# Mutational analysis of a minibinder against a bacterial DsrE family protein

The target was a bacterial DsrE family protein.

Target sequence: MAKNVAVVIQEDPRITHRPVEALRIALGLVAGSHVTTVILLGEAVRLLTNDIDDIIDLDILEKYLPSIEQLDIPFIVPKVFDISALSGKFSVQCESEDAVAAVIKSMDCTLVF

Starting binder sequence: QESIKIRHFRSYAQDAIARRAYGHTKAQIKDVIEIYYEAFLAQMGLSDREKAQLEKAFNEALAEVDALPPDNNN

Folding the sequences together gives this model.
Amino acid sequence: MAKNVAVVIQEDPRITHRPVEALRIALGLVAGSHVTTVILLGEAVRLLTNDIDDIIDLDILEKYLPSIEQLDIPFIVPKVFDISALSGKFSVQCESEDAVAAVIKSMDCTLVF
Amino acid sequence: QESIKIRHFRSYAQDAIARRAYGHTKAQIKDVIEIYYEAFLAQMGLSDREKAQLEKAFNEALAEVDALPPDNNN
Repeated sequence: MAKNVAVVIQEDPRITHRPVEALRIALGLVAGSHVTTVILLGEAVRLLTNDIDDIIDLDILEKYLPSIEQLDIPFIVPKVFDISALSGKFSVQCESEDAVAAVIKSMDCTLVF
Repeated sequence: QESIKIRHFRSYAQDAIARRAYGHTKAQIKDVIEIYYEAFLAQMGLSDREKAQLEKAFNEALAEVDALPPDNNN
């Protein structure tokens, strides 16, 4: 049954494989007809920028970013994020901590990475 | 021996189970584990052996949730 899912990515993609894996999982959920929103916190915002030289699994990230962009998968980032740093045409909303918490509370499921 | 993919799934399932300490119900935790399972199952290129390992890991995680103390409304 289709669900409204938040994929929250908070770990640093320079230190762990989990953030890039989370993006692959989000694509799989969209392919499975779930309504999926990706929330990027802390250093995870790097995934959408040009500052990606030291990302673990960079080759995988570069493979999937075009699909993420093409599908208009919605991203939420912290309000302080400088949207001019984006590497592409991503669907991005900047939100406060309170707004992020409200979005998470509204979801059927939240996956944390 | 298990594929790295199944070990990753088990780690995420354990993260979901840990939500018990924050007052999540068994049903909420199972829903999260089911979504992880669906996402991992949707990967292309899983062998039959890997699918069987994933299903086993999924069922074990659900059994672990069932074994937790009953929901309480604190």

All structures were computed models, and all binding outcomes were predicted from them rather than measured.

## 1. I35L

Binder I35, in helix 2, lay against target K3, V5, L29, C109 and L111. I35L was flagged for a large predicted affinity gain and entered the working design. Leucine exchanged target L111 for H34, while binder Y12 reached target I25 and binder D31 formed a salt bridge with target K3. Branching farther from the backbone may have fitted this largely nonpolar patch better.

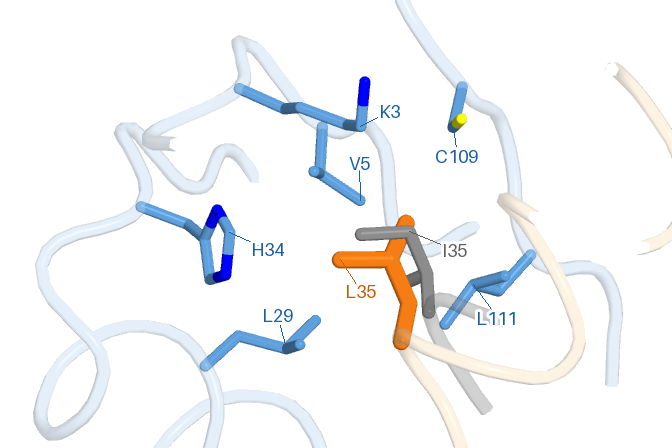
I35L (old side chain gray, new orange) with target K3, V5, L29, H34, C109 and L111 (blue). These views use one predicted model apiece and draw its polar contacts as dashes; only those that persist from model to model count as bonds in the text.

## 2. F40V

Binder F40, in helix 2, rested on target I25. The variant's predicted engagement with the target faded, so F40 was retained. Valine only grazed I25, and several other contacts lapsed, including that of binder Y36 with the same target residue. Valine was probably too short to fill the space.

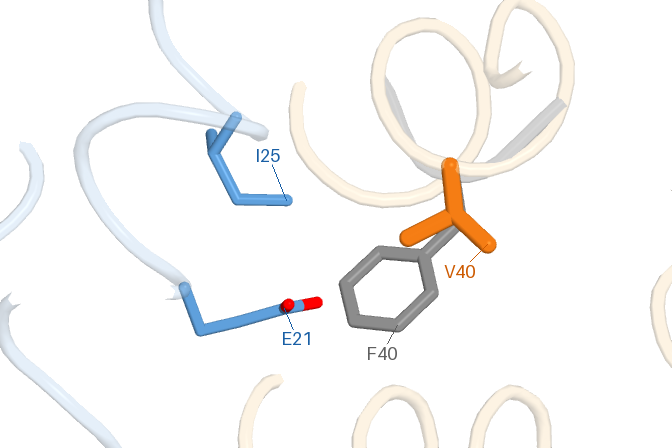
F40V with target E21 and I25.

## 3. Y36L

Binder Y36, in helix 2, covered target I25, L111 and F113. Y36L was predicted to improve binding and was carried forward. Leucine kept only L111, so added contact did not explain the gain. One possibility is that tyrosine's hydroxyl was costly to bury against this hydrophobic surface.

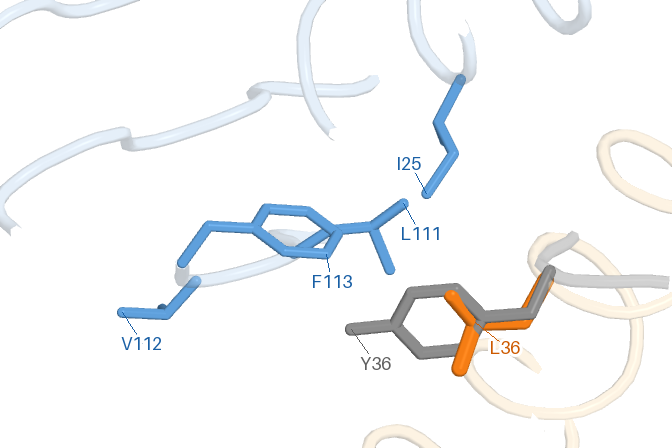
Y36L with target I25, L111, V112 and F113.

## 4. L35V

Binder L35 touched target K3, V5, L29, H34 and C109. The prediction flagged L35V for a possible affinity loss, and leucine stayed. Valine kept all these partners except H34. Its short, β-branched side chain probably fitted the patch less closely.

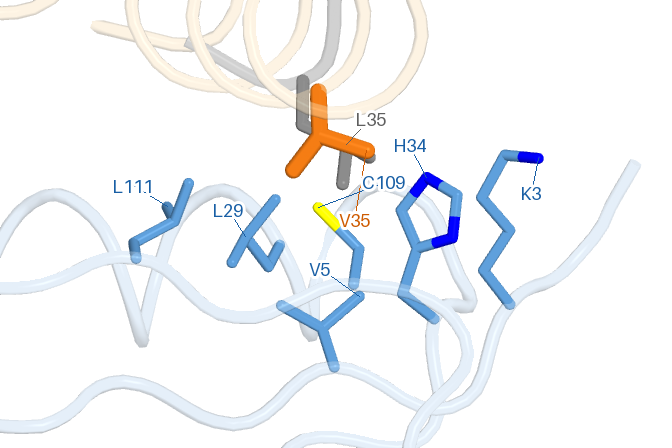
L35V with target K3, V5, L29, H34, C109 and L111.

## 5. Y12K

Binder Y12, in helix 1, hydrogen-bonded to target H17 and E21 and lay against R18, E21, I25 and F113. Predicted engagement fell sharply with Y12K, which was discarded. The variant could not be placed reliably on the target, leaving its contacts unknown. A flexible, charged lysine presumably could not replace the ring and its hydroxyl.

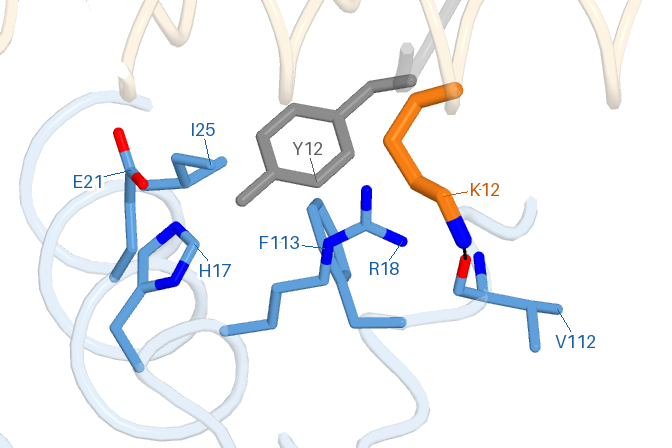
Y12K with target H17, R18, E21, I25, V112 and F113.

## 6. L36F

Binder L36 contacted target L111. L36F had essentially no effect on predicted binding and was not adopted. Phenylalanine touched target I25, L111 and F113, and binder L35 also reached L111. That this ring matched leucine, whereas tyrosine had not, was consistent with a penalty for the hydroxyl.

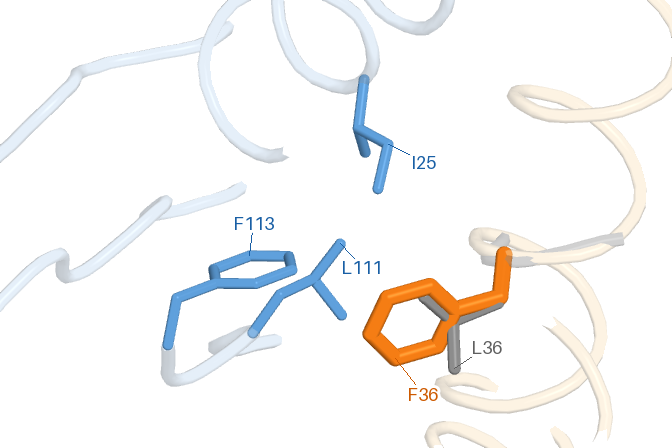
L36F with target I25, L111 and F113.

## 7. A39I

Binder A39, in helix 2, sat against target I25 and L29. A39I was flagged as roughly neutral for computed affinity, so alanine remained. Isoleucine added target G28, binder Q43 shifted from target R24 to G28, and binder M44 reached R24. Binder V32 and L35, however, lost target L111 and K3, respectively. These changes may have offset one another.

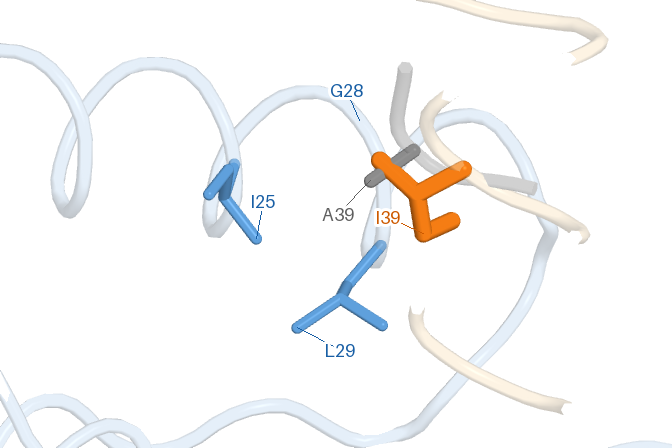
A39I with target I25, G28 and L29.

## 8. Y12L

Binder Y12 spanned polar target residues H17, R18 and E21 and nonpolar I25 and F113. The Y12L variant's modelled engagement dropped steeply, and tyrosine was kept. Leucine reached only F113, and binder L36 separated from target L111. Together with Y12K, this suggested that the site needed both a broad ring and hydrogen bonding, although neither trial separated the two.

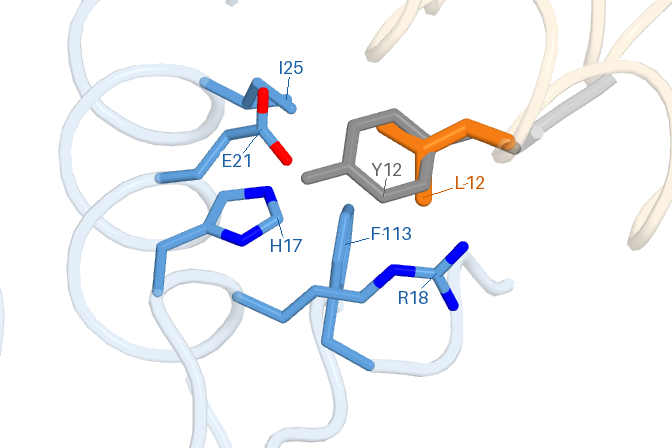
Y12L with target H17, R18, E21, I25 and F113.

## 9. L35I

L35I restored the starting residue where binder L35 met target K3, V5, L29, H34 and C109. It was predicted to weaken binding greatly and was rejected. Isoleucine kept every partner and added target L111, which binder V32 lost, so the contacts offered little explanation. As with valine, β-branching may have been awkward at this point in the helix.

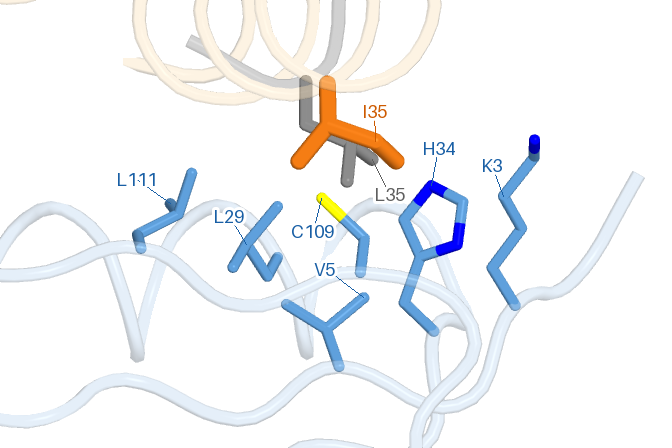
L35I with target K3, V5, L29, H34, C109 and L111.

## 10. M44F

Binder M44, in the loop after helix 2, had no persistent contact with the target. M44F was flagged for a large predicted affinity gain and joined the working design. The ring settled against target E21, R24 and I25. Binder A39 gained target G28, while binder Q43 gained target L27 and a backbone hydrogen bond to R24. The rigid ring probably anchored the loop on the target helix, drawing its neighbours closer.

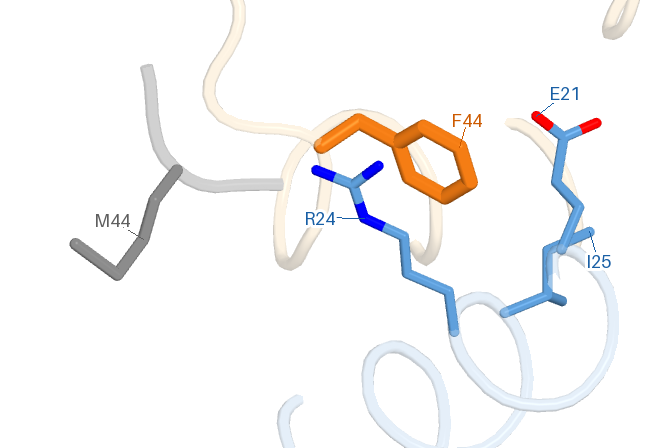
M44F with target E21, R24 and I25, the old binder superposed on the new pose.

## 11. F44L

Binder F44 lay across target E21, R24 and I25. Predicted engagement faded markedly with F44L, and phenylalanine stayed. Leucine found no lasting partner, and binder Q43 lost target L27, G28 and its backbone hydrogen bond to R24, although binder Y12 gained a hydrogen bond to target H17. Like methionine, leucine was hydrophobic but apparently lacked the flat surface this site favored.

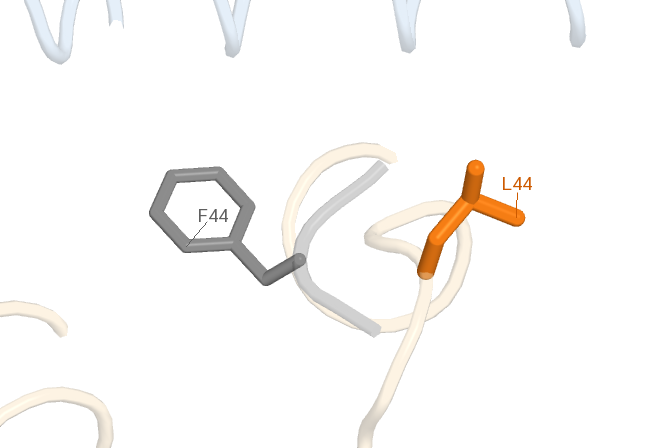
F44L, the old binder superposed on the new pose.

## 12. D15E

Binder D15, in helix 1, formed a salt bridge with target R18. D15E left predicted binding about the same and was not retained. Glutamate preserved the bridge, and binder D31 gained packing against target K3. The flexible arginine could presumably accommodate either acid.

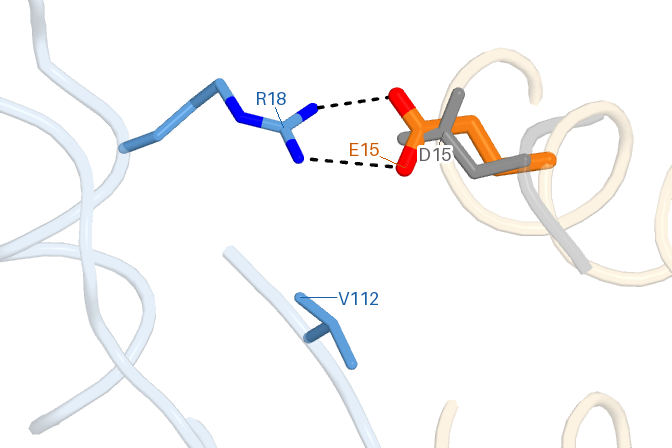
D15E with target R18 and V112.

## 13. L35N

Binder L35 occupied the patch formed by target K3, V5, L29, H34 and C109. L35N was flagged for a large loss of predicted affinity and was set aside. Asparagine merely brushed target V5, L29, H34, C109 and L111. Although it branches like leucine, its polar amide probably suited this nonpolar surface poorly.

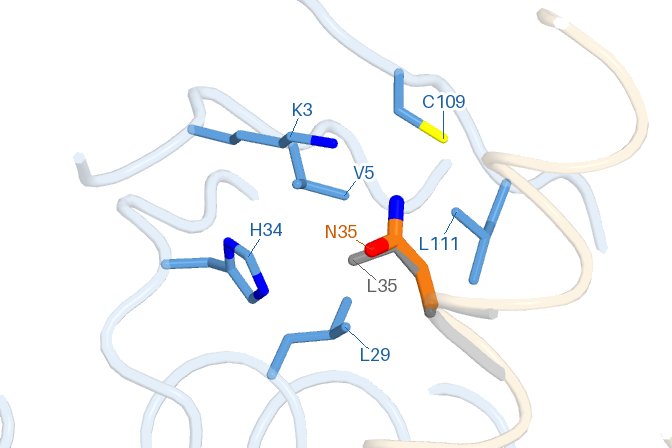
L35N with target K3, V5, L29, H34, C109 and L111.

## 14. L36I

Binder L36 leaned on target L111. The L36I variant's predicted engagement held steady, and the working design was unchanged. Isoleucine made the same contact, suggesting that nonpolar character mattered more than shape here.

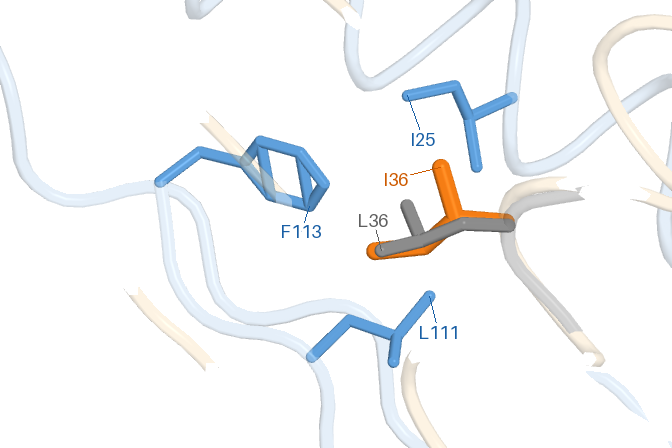
L36I with target I25, L111 and F113.

## 15. E38Y

Binder E38, in helix 2, hydrogen-bonded to target H34. E38Y had no appreciable effect on computed binding, so glutamate remained. Tyrosine made no stable contact, while binder D31 and L36 gained packing against target K3 and I25, respectively. The hydrogen bond either contributed little or was compensated for.

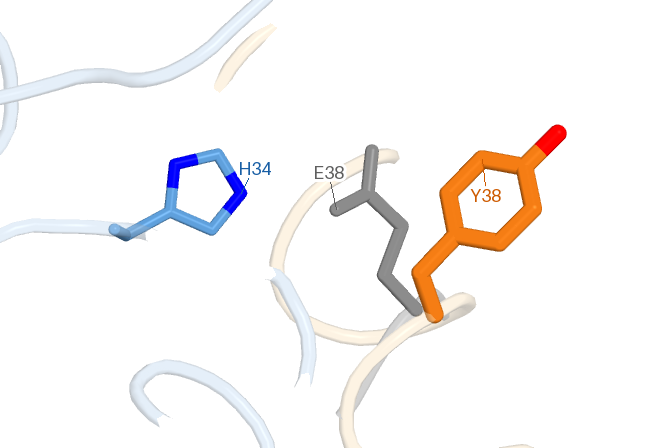
E38Y with target H34.

## 16. E38N

E38N put a shorter, neutral amide in place of the binder glutamate bonded to target H34. It was flagged as making little difference to predicted affinity and was not adopted. Asparagine did not engage the target consistently, and binder L36 again reached target I25. Both substitutions thus suggested that the bond to H34 was dispensable.

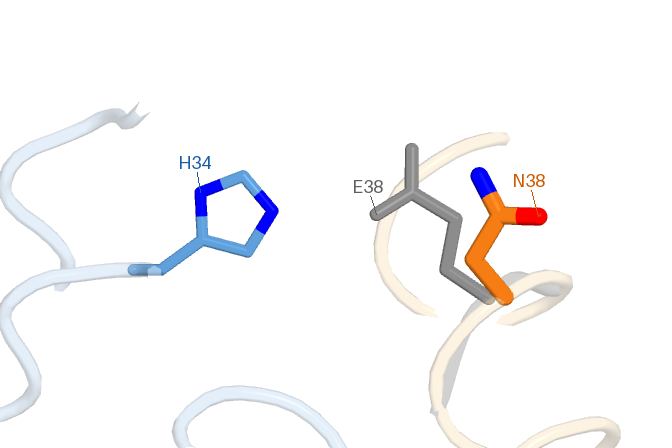
E38N with target H34.

## Final design and target preferences

The best design carried I35L+Y36L+M44F. It was predicted to bind far better than the start, and its interface was modelled with confidence.

Final binder sequence: QESIKIRHFRSYAQDAIARRAYGHTKAQIKDVIELLYEAFLAQFGLSDREKAQLEKAFNEALAEVDALPPDNNN

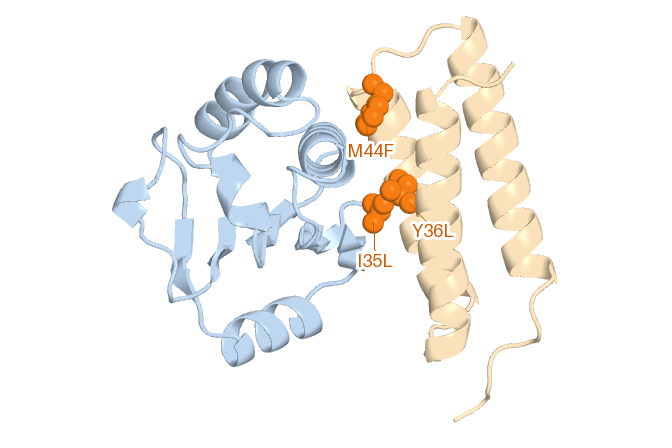
The final complex, with the target pale blue, the binder pale orange and the side chains of I35L+Y36L+M44F as orange spheres.

The predictions favored an interface carried by binder positions 12, 35 and 44. Tyrosine suited position 12, hydrogen-bonding to target E21 while covering I25 and F113. Leucine suited position 35, against target V5, L29 and C109, and phenylalanine suited position 44, across target E21, R24 and I25. In support, the models preferred a bulky binder F40 on target I25 and a nonpolar leucine, isoleucine or phenylalanine at position 36. Either acid served at position 15 opposite target R18, and positions 38 and 39 tolerated the mutations tried.

The predictions disfavored lysine or leucine at binder position 12, β-branched or polar residues at 35, tyrosine at 36, valine at 40, and methionine or leucine at 44. Side-chain shape and chemistry at these sites were better guides than the number of target residues touched.